Side-chain substitutions in a nanobody against a Curtobacterium PRC-barrel protein

The target is a PRC-barrel domain-containing protein from Curtobacterium: MQTSTAPAFRIRSTPVARSRGDLRVLDVRDDLSRVTRANGEIVGYVDRVDVAGGTAYRARRYVATERRFVELPNVWSADDAVDCLRWG

The starting nanobody, numbered sequentially along the chain: QVQLQESGGGLVQAGGSLRLSCAASGRTSSIYAMGWFRQAPGKEREFVATVIWIDGEIVYADFVKGRFTLSRDNAKNMVYLQMNSLKPEDTAVYYCGAKAFVPEGGPFPLETYWGQGTQVTVSS

Backbone model:
Amino acid sequence: MQTSTAPAFRIRSTPVARSRGDLRVLDVRDDLSRVTRANGEIVGYVDRVDVAGGTAYRARRYVATERRFVELPNVWSADDAVDCLRWG
Amino acid sequence: QVQLQESGGGLVQAGGSLRLSCAASGRTSSIYAMGWFRQAPGKEREFVATVIWIDGEIVYADFVKGRFTLSRDNAKNMVYLQMNSLKPEDTAVYYCGAKAFVPEGGPFPLETYWGQGTQVTVSS
Repeated sequence: MQTSTAPAFRIRSTPVARSRGDLRVLDVRDDLSRVTRANGEIVGYVDRVDVAGGTAYRARRYVATERRFVELPNVWSADDAVDCLRWG
Repeated sequence: QVQLQESGGGLVQAGGSLRLSCAASGRTSSIYAMGWFRQAPGKEREFVATVIWIDGEIVYADFVKGRFTLSRDNAKNMVYLQMNSLKPEDTAVYYCGAKAFVPEGGPFPLETYWGQGTQVTVSS
């Protein structure tokens, strides 16, 4: 009997998401996270970057009125970078 | 460092209005968010409304339901909270808050700054 087994795309496309306030943080690569609202709207991204003194993080906030991303200053933790994207 | 000064609190009857103001001073160019939180006796401080400085996006807590309006004046580093249709459960100390990058070389530490608070009392 043949059983059709599709790849477990739901597992791979189901994000290992965590919450920070009302934001969802999805690791899309080892060095890149996508930050969304609960409804899926993208707020920005967080990069991991190597700098003098160690590993830093920077947020890129999506500015919808300008249809572009704006980079924020580097910070020392990913949670701090997410916090720069929204407060609430 | 950043200093925050609230004003505009007071006693008001239910259904009334108040306008809170918060002025930021010091290293204000490093502020990336400002807003209002409140704390009623015996409760934890809770989010009311915030603005992200770079694009002016405003977020409100669900309980606000259109009764409060946050606004800002970028040139003066001010935020305001217009509170309408006030209810006795809005009675609290309202705190202005700001989040800022603290320039110390890079990457920058983040700090949260709070004002001393302003009392809002809504009588029935």

All structures and outcomes here are computed predictions, not experimental measurements.

Round 1. F101Y and F108S, both in CDR3, rank about level with the starting design, which remains the parent. Tyr101 lies against target Pro73, Val75 and Cys84 just as Phe101 does. Ser108 gives up the ring's contact with target Pro73 but keeps the hydrogen bond to target Asn74, which runs between backbones and needs no particular side chain.

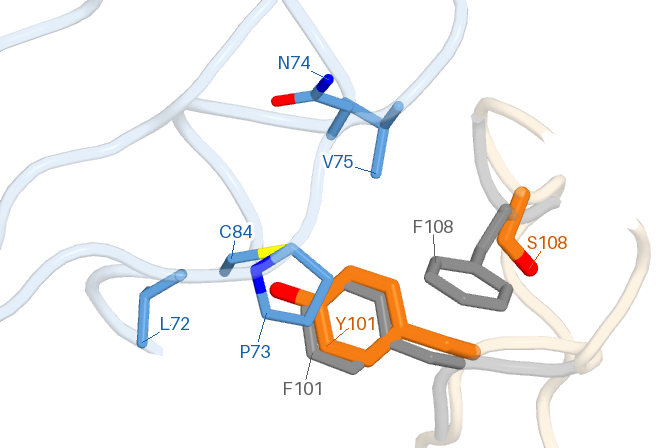
F101Y and F108S near target Pro73, Asn74, Val75 and Cys84, with old side chains gray, new ones orange and target residues blue. In every panel, a dashed line is a polar contact in that particular model; some don't hold up in repeat predictions, and the text doesn't count them.

Round 2. A98S with P107Q, again in CDR3, comes out far behind, and the nanobody can no longer be placed reliably. In the parent, Ala98 only grazes target Trp87, whereas Pro107 nestles among target Val51, Ala56, Asn74, Val75 and Trp76. A polar amide may suit that largely nonpolar patch poorly, though either substitution could be responsible.

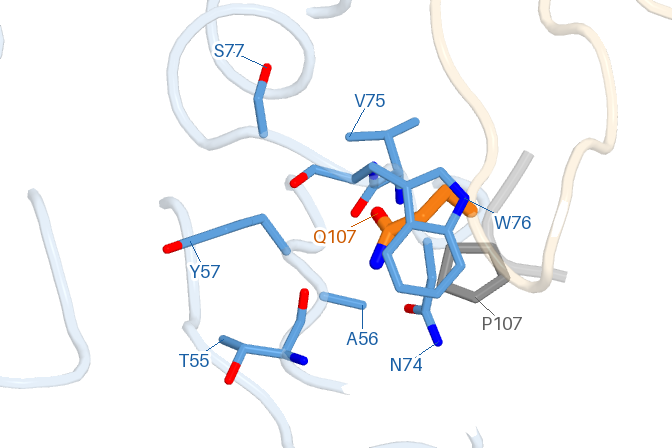
P107Q on the parent's pose, with target Ala56, Asn74, Val75 and Trp76.

Round 3. For T50L in CDR2 plus P107Y, the predicted effect is strongly negative, and no dependable complex emerges. The parent's Thr50 touches target Trp87 and hydrogen-bonds to its backbone. Leucine has no hydroxyl to offer, and a tyrosine ring may be too bulky at 107, but the two effects cannot be separated.

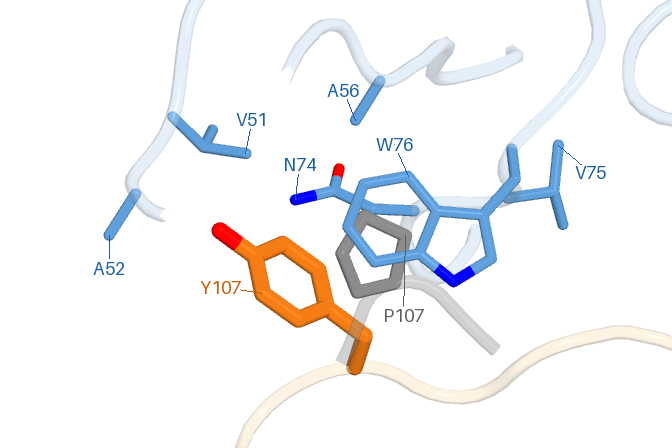
P107Y among target Val51, Ala56, Asn74, Val75 and Trp76.

Round 4. A33L, alone in CDR1, ranks far worse. Ala33 rests its methyl group on target Trp87, as one of several binder residues around that tryptophan. With leucine the binding mode becomes uncertain, probably because there is no room for three more carbons.

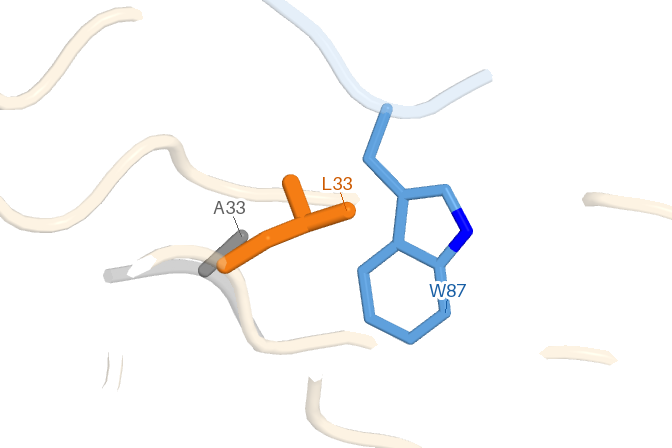
A33L on the parent's pose, beside target Trp87.

Round 5. K99W in CDR3 is predicted to diminish binding sharply. Lys99 also lies against target Trp87, and the variant finds no convincing placement. The likely reason is shape: a slender, flexible chain can settle along the target's ring where a second rigid indole cannot.

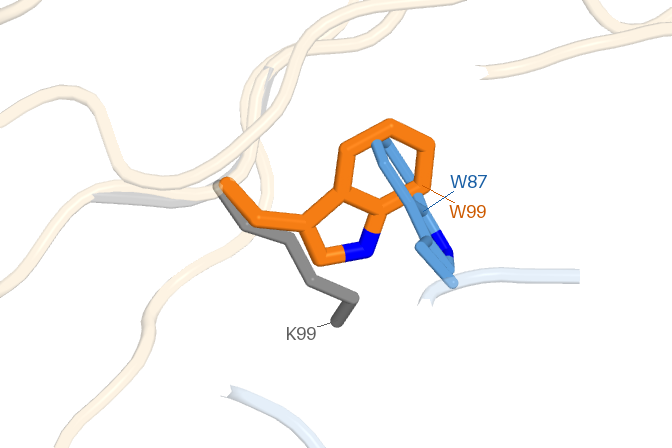
K99W overlaid on the parent complex, next to target Trp87.

Round 6. Y32L, F101R and P107A together fall far behind the parent, with no trustworthy arrangement of the two chains. Tyr32 in CDR1 and Phe101 both normally contact target Cys84, and Pro107 covers target Asn74 to Trp76. The variant removes two aromatic rings, puts a charge on a nonpolar surface and shrinks residue 107, any of which might be costly.

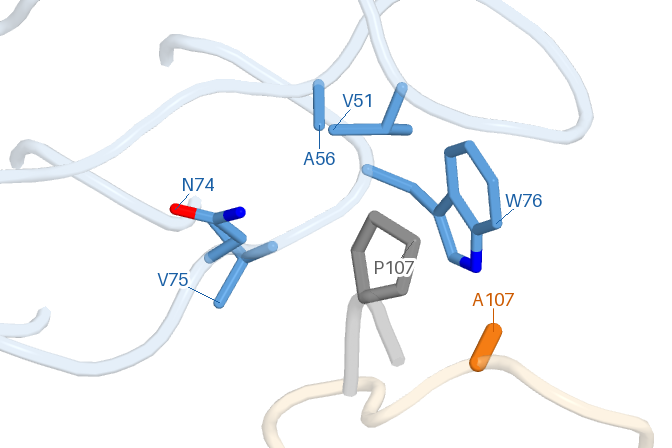
P107A on the parent's pose, with target Val51, Ala56 and Asn74 to Trp76.

Round 7. Y32L by itself also ranks far worse, so it would be enough to account for the previous result. The parent's Tyr32 leans on target Cys84, while the leucine variant has no well-defined position on the target. Hydrophobicity alone seems insufficient here, and a flat ring may be what fits.

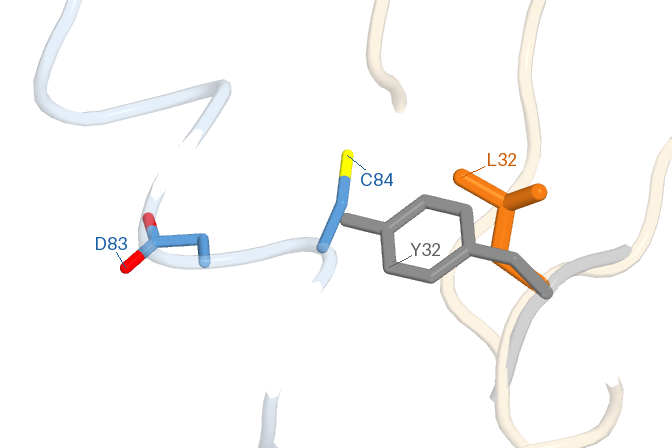
Y32L overlaid on the parent complex, near target Asp83 and Cys84.

Round 8. D55G in CDR2 with G97T in CDR3 is expected to hurt badly, leaving the docking unresolved. Asp55 forms a salt bridge with target Arg61 and touches target Val63, and glycine has no side chain for either job. Gly97 sits at the fringe of target Trp87, where added bulk could be a separate problem.

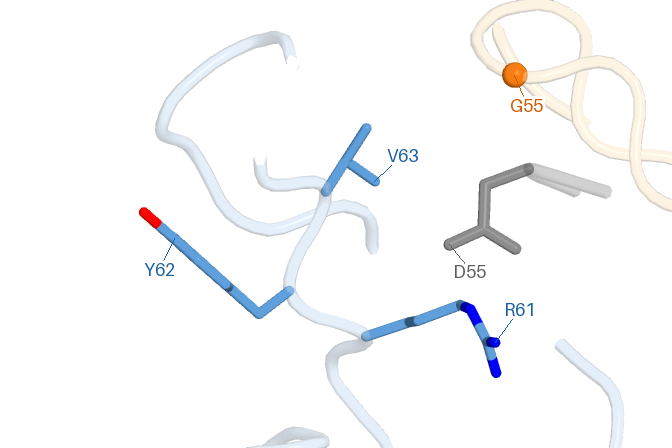
D55G beside target Arg61, Tyr62 and Val63.

Round 9. W53L and I58T in CDR2, with E104R in CDR3, leave the ranking essentially unchanged and are not kept. None of these positions holds a lasting contact with the target before or after, which is presumably why even a charge reversal is tolerated.

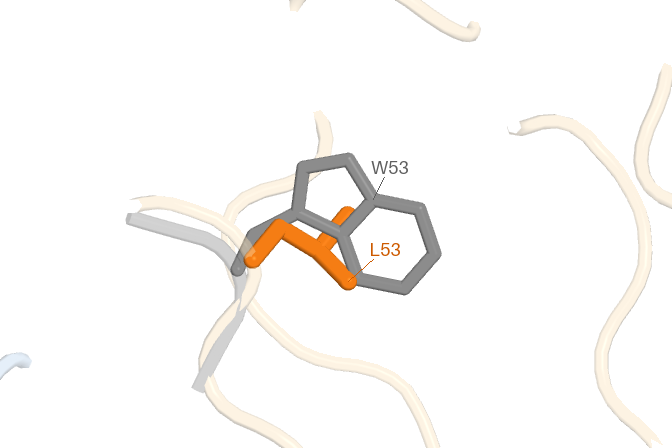
W53L, with no target residue close enough to draw.

Round 10. Pairing F101Y with L110F has a large negative predicted effect, and the modelled complex loses its definition. Leu110 in CDR3 fits against target Val75, Asp80 and Cys84. Since Tyr101 is tolerated in round 1, suspicion falls on the larger Phe110, or on crowding between two enlarged residues that share target Val75 and Cys84.

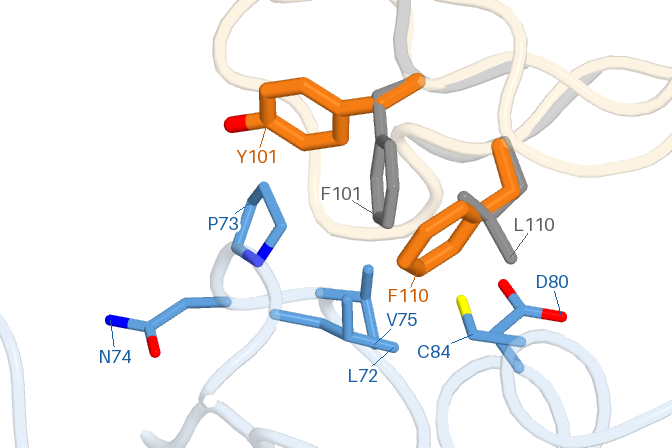
L110F and F101Y on the parent's pose, with target Pro73, Val75, Asp80 and Cys84.

Round 11. F101Y with F108E comes out far behind in the prediction and cannot be docked with any certainty. The only difference from round 1 is glutamate instead of serine at 108, so losing the Phe108 ring against target Pro73 is not a sufficient explanation. More plausibly, a carboxylate is unwelcome beside the backbone pairing with target Asn74.

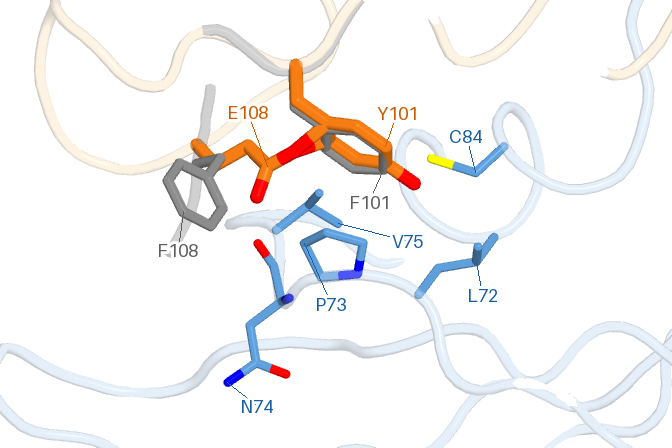
F108E and F101Y on the parent's pose, near target Pro73, Asn74, Val75 and Cys84.

Round 12. E57A in CDR2 plus A98V ranks far worse, again without a reliable binding mode. The parent's Glu57 makes salt bridges to target Arg37 and Arg61, which alanine cannot do. That loss is a reasonable suspect, but Val98 adds bulk near target Trp87 and may contribute.

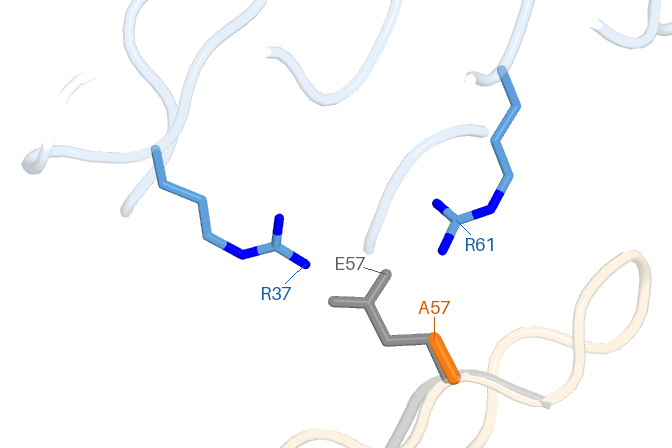
E57A overlaid on the parent complex, with target Arg37 and Arg61.

Round 13. The combination of D55W, F101Y and P107L is predicted to diminish binding greatly, and its placement is too uncertain to read contacts from. It removes the acid that pairs with target Arg61 and replaces the rigid proline beside target Trp76. With both changed at once, this says little about leucine at 107 on its own.

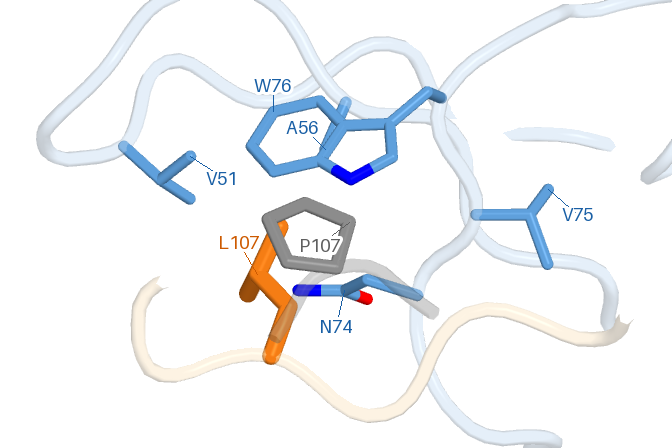
P107L among target Val51, Ala56 and Asn74 to Trp76.

Round 14. K99R, E104R and F108Y together rank better, and this variant becomes the parent. Arg99 lies on target Trp87 as lysine does, consistent with a preference for a long, flexible cation. Tyr108 preserves both the contact with target Pro73 and the backbone bond to target Asn74, while Arg104 has no steady partner. The contacts are unchanged, so they neither explain the gain nor single out a substitution.

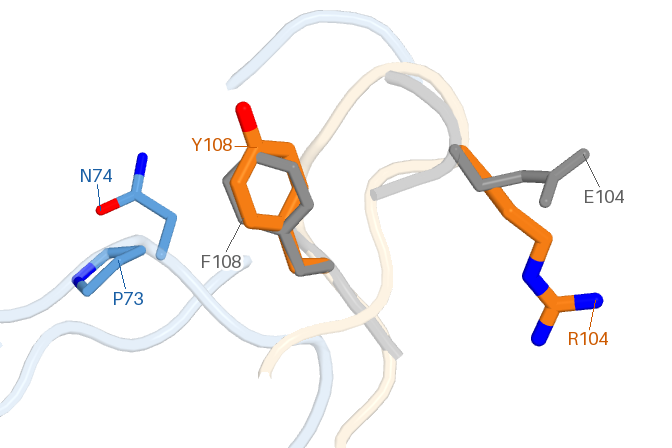
F108Y and E104R, with target Pro73 and Asn74.

Round 15. Y32H with P107M is predicted to boost binding greatly, and both are carried forward. His32 keeps the contact with target Cys84, adds a hydrogen bond to its backbone and reaches target Leu72. This fits the idea that a flat, polar ring offers something leucine lacks. Met107 retains target Ala56, Asn74 and Trp76, but here loses proline's contacts with target Val51 and Val75 and the backbone bond to Trp76. Elsewhere Ile54 gains target Arg61, while Ile52, Phe101 and Leu110 let go of target Arg86, Val75 and Asp80, respectively. The new histidine bond is an appealing explanation, but neither substitution is tested alone.

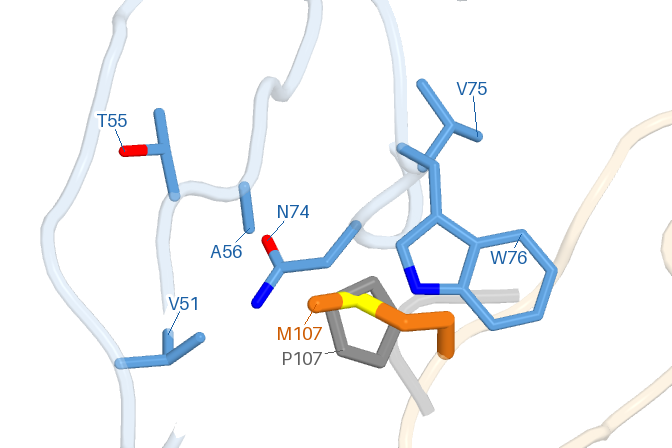
P107M with target Val51, Ala56 and Asn74 to Trp76.

Round 16. P109S in CDR3 comes out ahead and joins the parent. Pro109 rests against target Trp76, whereas Ser109 merely brushes target Asp80, so the benefit is probably indirect. Arg104 now forms a backbone hydrogen bond with target Trp76, Arg99 reaches target Asp83, and Phe101 recovers target Val75, although Ile54 loses target Arg61. Removing proline's constraint may let the whole loop settle more comfortably.

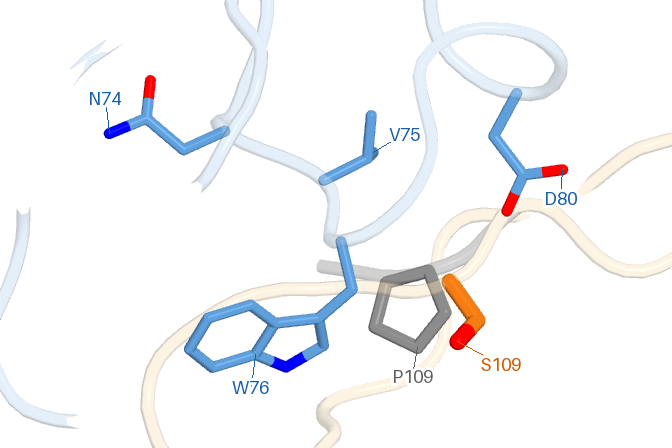
P109S near target Asn74, Val75, Trp76 and Asp80.

Round 17. G97I is expected to hurt severely and is dropped. Gly97 skims target Trp87, but Ile97 makes no lasting contact. Phe47 and Ile52 pick up that tryptophan, while His32, Val59 and Arg99 lose target Leu72, Arg86 and Asp83, respectively. Arg99 also ends up near the like charge of target Arg86. A branched side chain at 97 seems to shift the interface, which would also fit the threonine result in round 8.

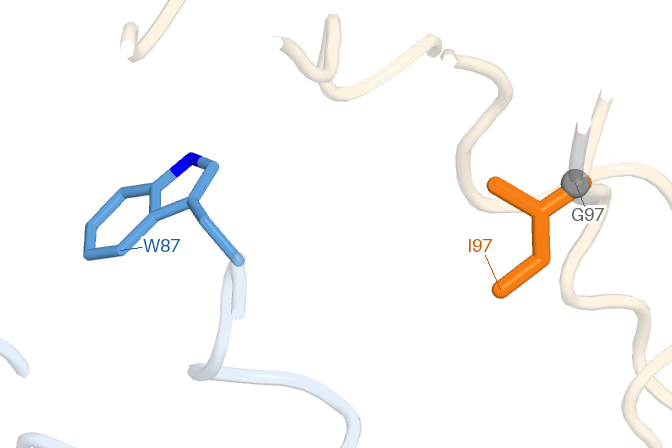
G97I beside target Trp87.

The best design overall comes from round 16. It carries Y32H, K99R, E104R, P107M, F108Y and P109S, ranks far better than the start, and has a confidently predicted interface.

Its sequence: QVQLQESGGGLVQAGGSLRLSCAASGRTSSIHAMGWFRQAPGKEREFVATVIWIDGEIVYADFVKGRFTLSRDNAKNMVYLQMNSLKPEDTAVYYCGARAFVPRGGMYSLETYWGQGTQVTVSS

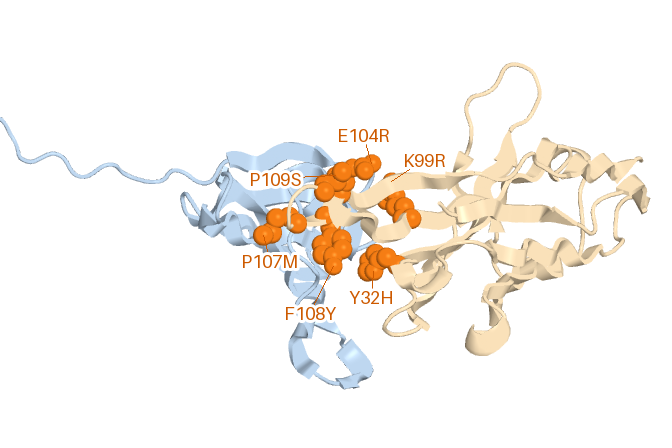
The final complex, with the target pale blue, the binder pale orange and side chains that differ from the start as orange spheres.

The predictions favor a binder that encloses target Trp87 without crowding it. Binder Ala33, Phe37, Thr50, Arg99, Thr112 and Trp114 surround that residue, with Thr50 bonding to its backbone. Small residues are preferred at 33 and 97, and a long, flexible cation at 99. Leucine at 33, isoleucine at 97 and tryptophan at 99 are each strongly disfavored on their own.

Along target Leu72 to Trp76 and the helix bearing target Asp80 to Cys84, the favored pattern combines close packing with backbone hydrogen bonds. That means a polar ring at binder position 32, an aromatic at 101 and leucine at 110, with serine preferred to proline at 109. Methionine at 107 and tyrosine at 108 belong to the best design, though their individual contributions are unknown. Leucine at 32 is best avoided, as are glutamate at 108 and phenylalanine at 110, at least alongside Tyr101.

At target Arg61, the predictions favor keeping binder Asp55 and Glu57 as salt-bridge partners. Every variant that removes either acid ranks far worse, although each also carries other substitutions.